Q: The target is the HD domain-containing protein from Alkaliphilus.

Target sequence: MKKEAFLNSTINIDYVLDKIIDISILEQPFENDLVEAIYINKEQFKNLDQYKLKYLFKKILMSQKPSFGIRLLEEVNLLGIFIPELQKCVGFNQRNPYHNYDVFDHILKVLDNTPLDLTLRWAALLHDIAKPATFFLDKNGKGRFFGHDIKGAQVARKILGRLGYQEDFIKSVAALIETHMSRYNIMKEKGIKKLIDKVGEENIEKLFQLQRADIKGKREPYDFTNVEVIENMAKKFISSKE

Starting minibinder: MKTEEEKKEERKERAKQYIENIKYLIKKVKKYFEGDDEPPYDDDGKPINPEAQKEFFEKQLKDAEEMLEELQ

A: All structures and outcomes here are computed predictions rather than measurements, so real binding may differ.

Q: What happens with I22V/L25P/M67Y?

A: It is computed to be strongly unfavorable, and the starting design remains the incumbent. Originally, the binder's Ile22 and Leu25 in helix 1 rest against the target's Phe146, while its Met67 in helix 2 meets the target's Phe136 and Lys139. The variant has no reliable placement. A helix-breaking proline is a plausible cause, though it is not tested alone.

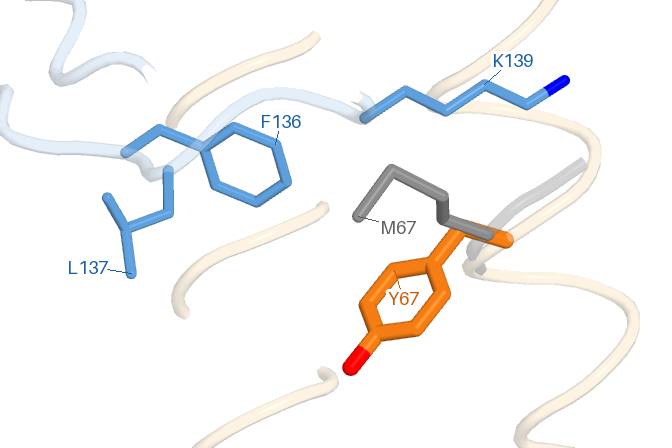
M67Y overlaid on the earlier pose near target Phe136, Leu137 and Lys139, with the old side chain gray, the new one orange and target residues blue. These views use one predicted model apiece and draw its polar contacts as dashes; the discussion ignores those that don't recur across predictions.

Q: How does Y41F/D42L/D44E in the binder's loop fare?

A: The computed effect is roughly neutral, so the incumbent stays. Phe41 keeps the tyrosine's contact with target Met181 and trades Tyr184 for Ser182, while Leu42 only grazes the surface. Glu44 hydrogen-bonds to target His99, replacing the aspartate's links to Asn96, Lys142 and Lys218. The loop appears to tolerate some rearrangement.

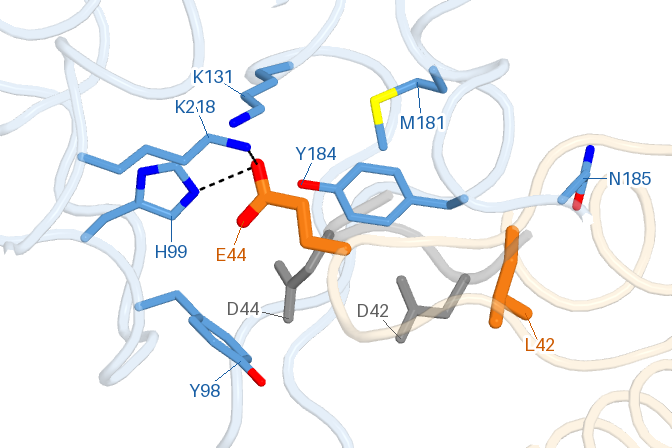
D44E and D42L beside target His99, Met181, Tyr184 and Lys218.

Q: What about N21P/Y32S/K46F?

A: This set is computed to be highly unfavorable, leaving the pose uncertain. In the incumbent, Asn21 hydrogen-bonds to the backbone of target Phe146, Tyr32 brushes target Ile186 and Lys188, and the loop's Lys46 bonds to target Tyr98 and Tyr184. Proline may distort helix 1, and phenylalanine lacks lysine's polar tip, but their effects cannot be separated.

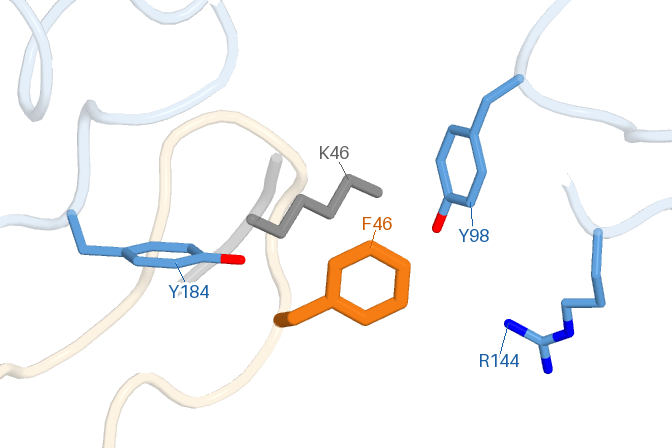
K46F overlaid on the earlier pose near target Tyr98, Arg144 and Tyr184.

Q: And D37W alone?

A: That mutation is computed to be very unfavorable. The loop's Asp37 has no lasting target contact in the incumbent, yet with tryptophan the binder cannot be placed reliably. The contacts do not explain this; a bulky ring may disturb the loop's shape.

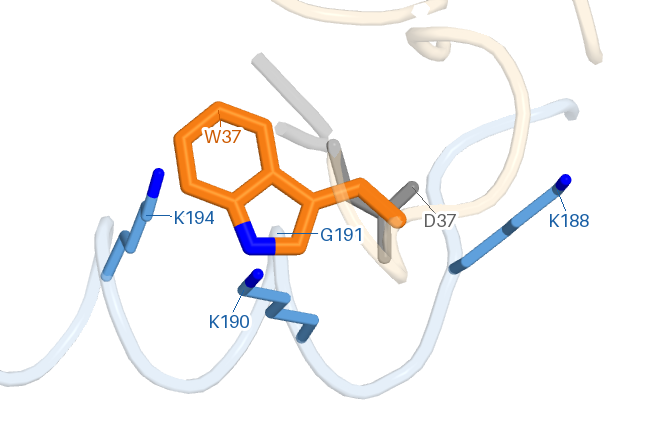
D37W overlaid on the earlier pose near target Lys188, Lys190 and Lys194.

Q: What does R14I/D43N do?

A: The pair is computed to be strongly unfavorable. The incumbent's Arg14 in helix 1 hydrogen-bonds to the backbone of target Pro132 and Ala133. Its Asp43 forms a salt bridge with target Arg144 and a hydrogen bond to the backbone of Phe145. Isoleucine cannot make arginine's bonds and asparagine lacks the charge, so either could account for the variant's poorly defined pose.

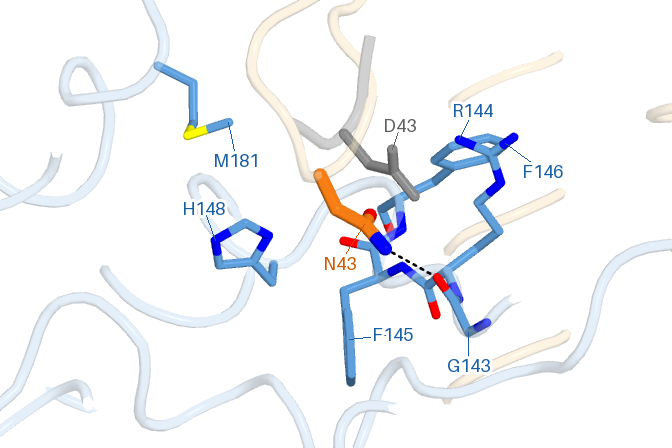
D43N with target Arg144, Phe145 and Phe146.

Q: How about Y18I/D63K/M67F?

A: These are computed to be unfavorable by a wide margin, with no trustworthy pose. The binder's Tyr18 lies against target Phe136, Arg144 and Phe146, a span isoleucine probably cannot cover. Asp63 in helix 2 pairs with target Lys139, which a lysine would likely repel. The share of the ring replacing Met67 is unknown.

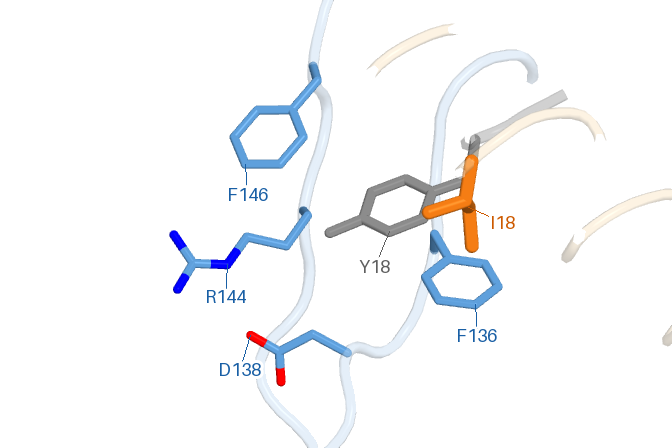
Y18I overlaid on the earlier pose near target Phe136, Arg144 and Phe146.

Q: What comes of R14K/Q17Y/M67A?

A: The trial is computed to be highly unfavorable, and no clear binding arrangement emerges. Lysine keeps the charge of the binder's Arg14 but lacks its forked hydrogen-bonding group. Alanine offers less than Met67 to target Phe136, while Gln17 in helix 1 only skims target Ala133 to begin with. No single cause is isolated.

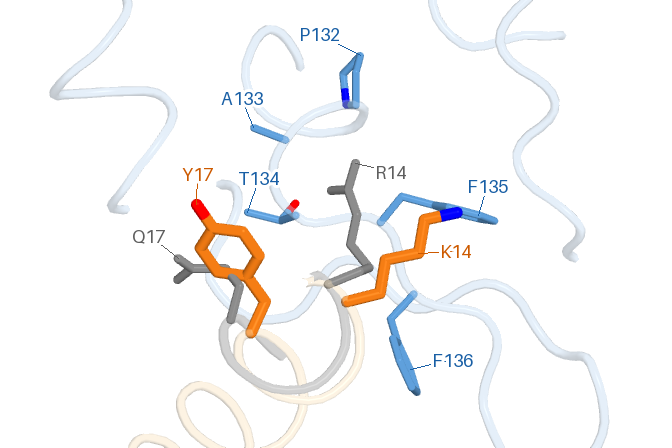
R14K and Q17Y overlaid on the earlier pose near target Pro132, Ala133 and Phe136.

Q: And E38K/Y41H/D43E in the loop?

A: A strongly unfavorable result is computed, and the placement is unresolved. In the incumbent, Glu38 makes no consistent contact, and Tyr41 leans on target Met181 and Tyr184. Glutamate preserves Asp43's charge, but its extra length may fit poorly beside target Arg144 and Phe145. The other mutations could also contribute.

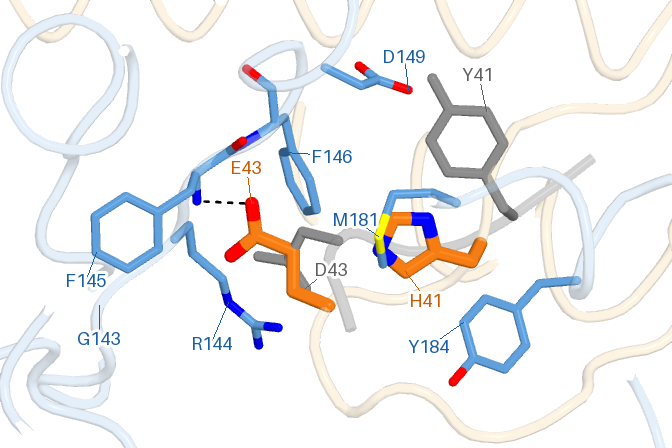
D43E and Y41H with target Arg144, Phe145, Met181 and Tyr184.

Q: What is the outcome of P39K/Y41M/D43I?

A: It is computed to be unfavorable, with no dependable pose. The binder's Pro39 has no stable contact but may stiffen the loop, and methionine removes the ring of Tyr41. Isoleucine can reproduce neither Asp43's salt bridge with target Arg144 nor its hydrogen bond to Phe145. The shared losses suggest aspartate matters here, although it never changes alone.

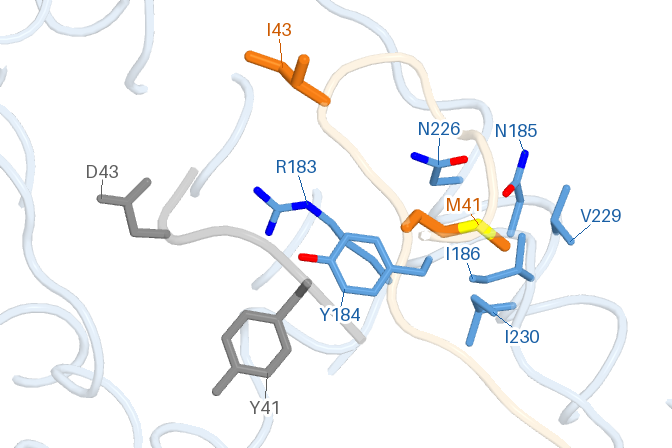
D43I and Y41M overlaid on the earlier pose near target Tyr184, Asn185 and Ile186.

Q: How does P40Q/Y41S/M67I do?

A: This combination is computed to be favorable and becomes the incumbent. Gln40 lightly touches target Met181, Ser182 and Ile186, where proline had no steady partner. Ser41 gives up the tyrosine's packing, merely grazing Met181, and Ile67 keeps target Phe136 but loses Lys139. Elsewhere, the binder's Arg11 gains packing on target Phe136 and a hydrogen bond to the backbone of Leu137. The binder may be settling into a better fit, but no one mutation can be credited.

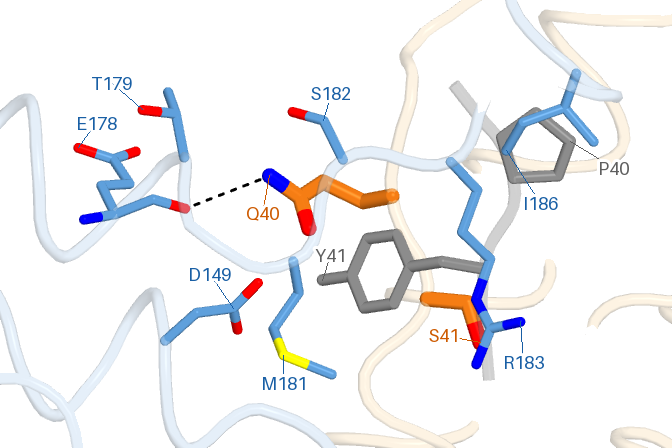
Y41S and P40Q with target Met181, Ser182 and Ile186.

Q: What about Y32L/G45V?

A: The pair is computed to be unfavorable and is dropped. The incumbent's Tyr32 packs against target Ile186 and Lys188, contacts that leucine does not sustain. The loop's Gly45 makes a backbone hydrogen bond to target Arg183, whereas valine just brushes Arg144 and Tyr184. The pose shifts, parting binder Asp36 from target Lys194 and binder Asp37 from Lys188. Tyrosine's reach, glycine's flexibility or both may be needed.

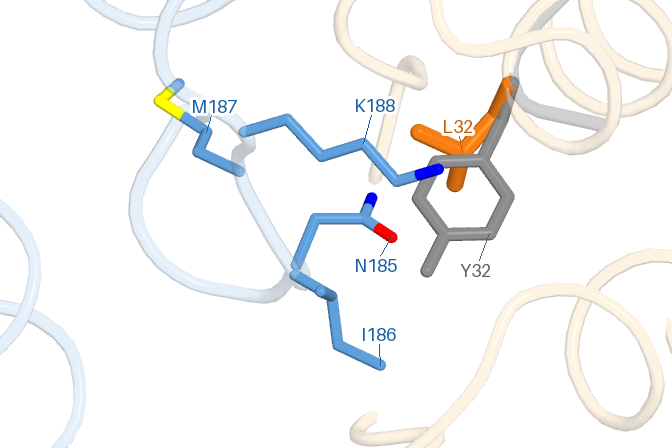
Y32L beside target Ile186, Met187 and Lys188.

Q: What happens with N21V/Q60E?

A: Together they are computed to be favorable, and both are carried forward. Val21 loses asparagine's hydrogen bond but keeps a nonpolar contact with target Phe146. In helix 2, Glu60 exchanges glutamine's packing on that ring for a salt bridge with target Arg144, despite the like charge of target Asp138 nearby. Binder Arg14 also gains contact with target Ala133 and binder Asp36 pairs with target Lys190, while Arg11 loses its packing on Phe136. The added charge pairing plausibly helps.

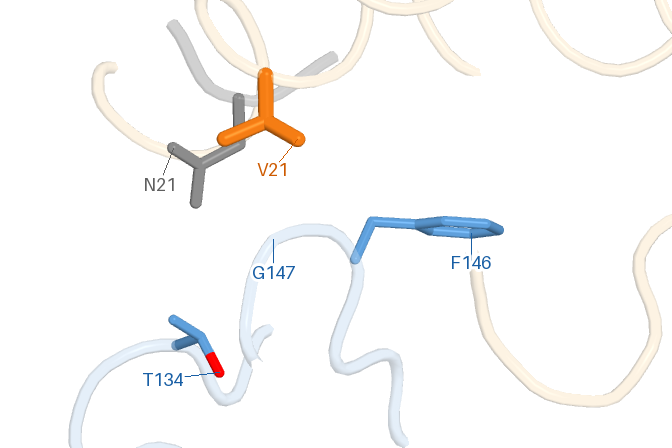
N21V beside target Thr134, Phe146 and Gly147.

Q: And D44Q/F56D?

A: This trial is computed to be unfavorable, so the incumbent stands. Its Asp44 now hydrogen-bonds to target His99 and Tyr184 and forms a salt bridge with Lys218. Neutral Gln44 loses these, keeping contact with Tyr98 and making a backbone bond to Lys218. In helix 2, Asp56 replaces phenylalanine's packing on target Arg144 and Phe146 with a salt bridge to Arg144. Either trade could be responsible.

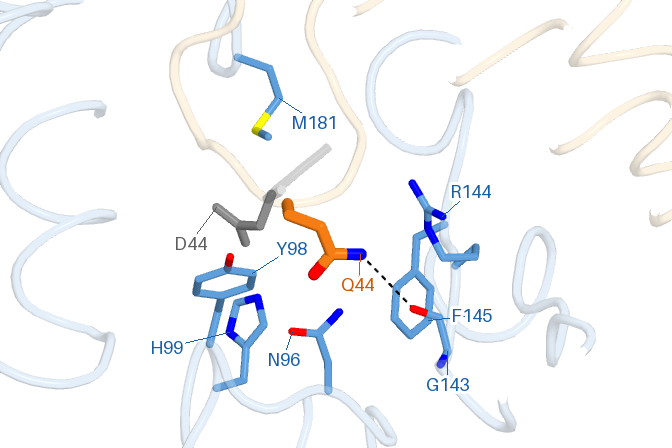
D44Q with target Asn96, Tyr98 and His99.

Q: What does L25Y do?

A: Essentially no change is computed, and leucine is retained. Tyrosine rests on target Phe146 just as leucine does, while binder Asp36 loses its salt bridge with target Lys190. The larger ring seems to fit without adding anything useful.

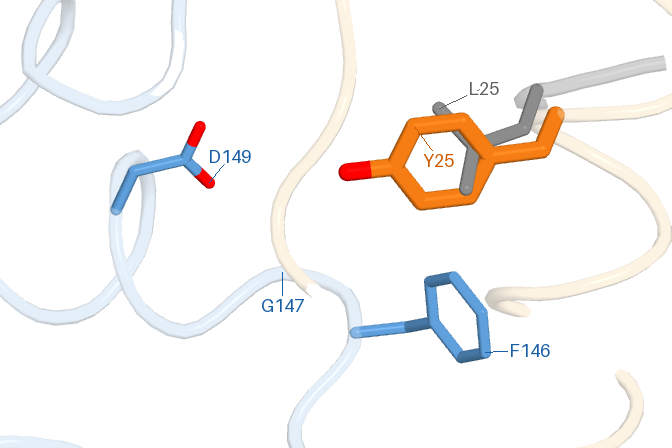
L25Y beside target Phe146, Gly147 and Asp149.

Q: How does I22V/F56D fare?

A: It is computed to be favorable and takes over as the incumbent. The smaller Val22 still reaches target Phe146. Asp56 again trades aromatic packing for a salt bridge with target Arg144, which binder Asp43 now also pairs with. Binder Tyr32 adds a backbone hydrogen bond to target Lys188. Because F56D appears in both a gain and a loss, D44Q was the likelier liability earlier, though neither is tested alone.

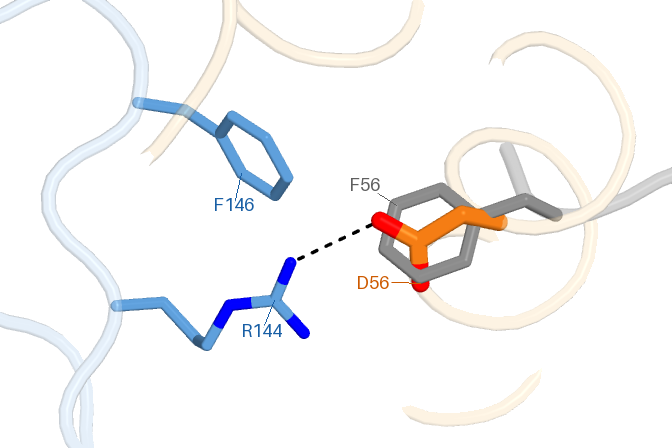
F56D with target Arg144 and Phe146.

Q: And I48T?

A: This mutation is computed to be favorable and is kept. The loop's Ile48 only skims target Tyr184, and threonine skims Tyr184 and Asn185. Such faint contacts hardly explain the gain, although a small polar group may suit the edge of the interface.

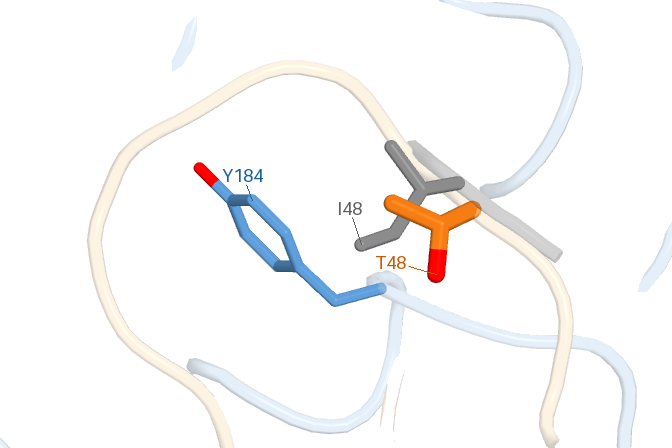
I48T beside target Tyr184.

Q: Which design is best overall?

A: The one carrying N21V/I22V/P40Q/Y41S/I48T/F56D/Q60E/M67I. It is computed to be far more favorable than the start, with a confidently predicted interface.

Final sequence: MKTEEEKKEERKERAKQYIEVVKYLIKKVKKYFEGDDEPQSDDDGKPTNPEAQKEDFEKELKDAEEILEELQ

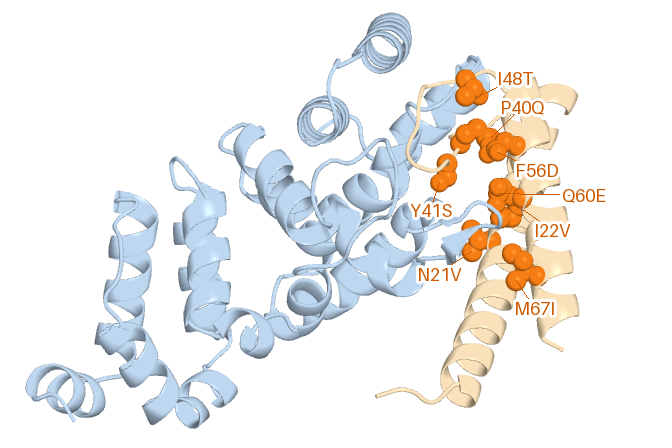
The final complex, with the target pale blue, the binder pale orange and side chains that differ from the start as orange spheres.

Q: What does this target want from a binder?

A: The predictions favor nonpolar cover for two target rings. Phe146 takes the binder's Tyr18, Val21, Val22, Leu25 and Phe57, while Phe136 takes Ala15, Tyr18, Ala64 and Ile67. Nearby, binder Arg11 and Arg14 donate hydrogen bonds to the target's backbone.

They also favor acids facing the target's basic residues. Binder Asp43, Asp56 and Glu60 surround Arg144; Asp44 meets Lys131 and Lys218; Asp36 meets Lys190 and Lys194; and Asp63 and Glu66 meet Lys139. Binder Tyr32, Asp37 and Pro39 hold the target stretch around Lys188, Gly45 bonds to target Tyr184, and small polar residues suit binder positions 41 and 48.

The predictions argue against tryptophan at binder position 37. More tentatively, since these mutations come in groups, they discourage prolines in helix 1, replacing Arg14, Tyr18, Tyr32, Asp43 or Gly45, and removing the negative charge at 44 or 63.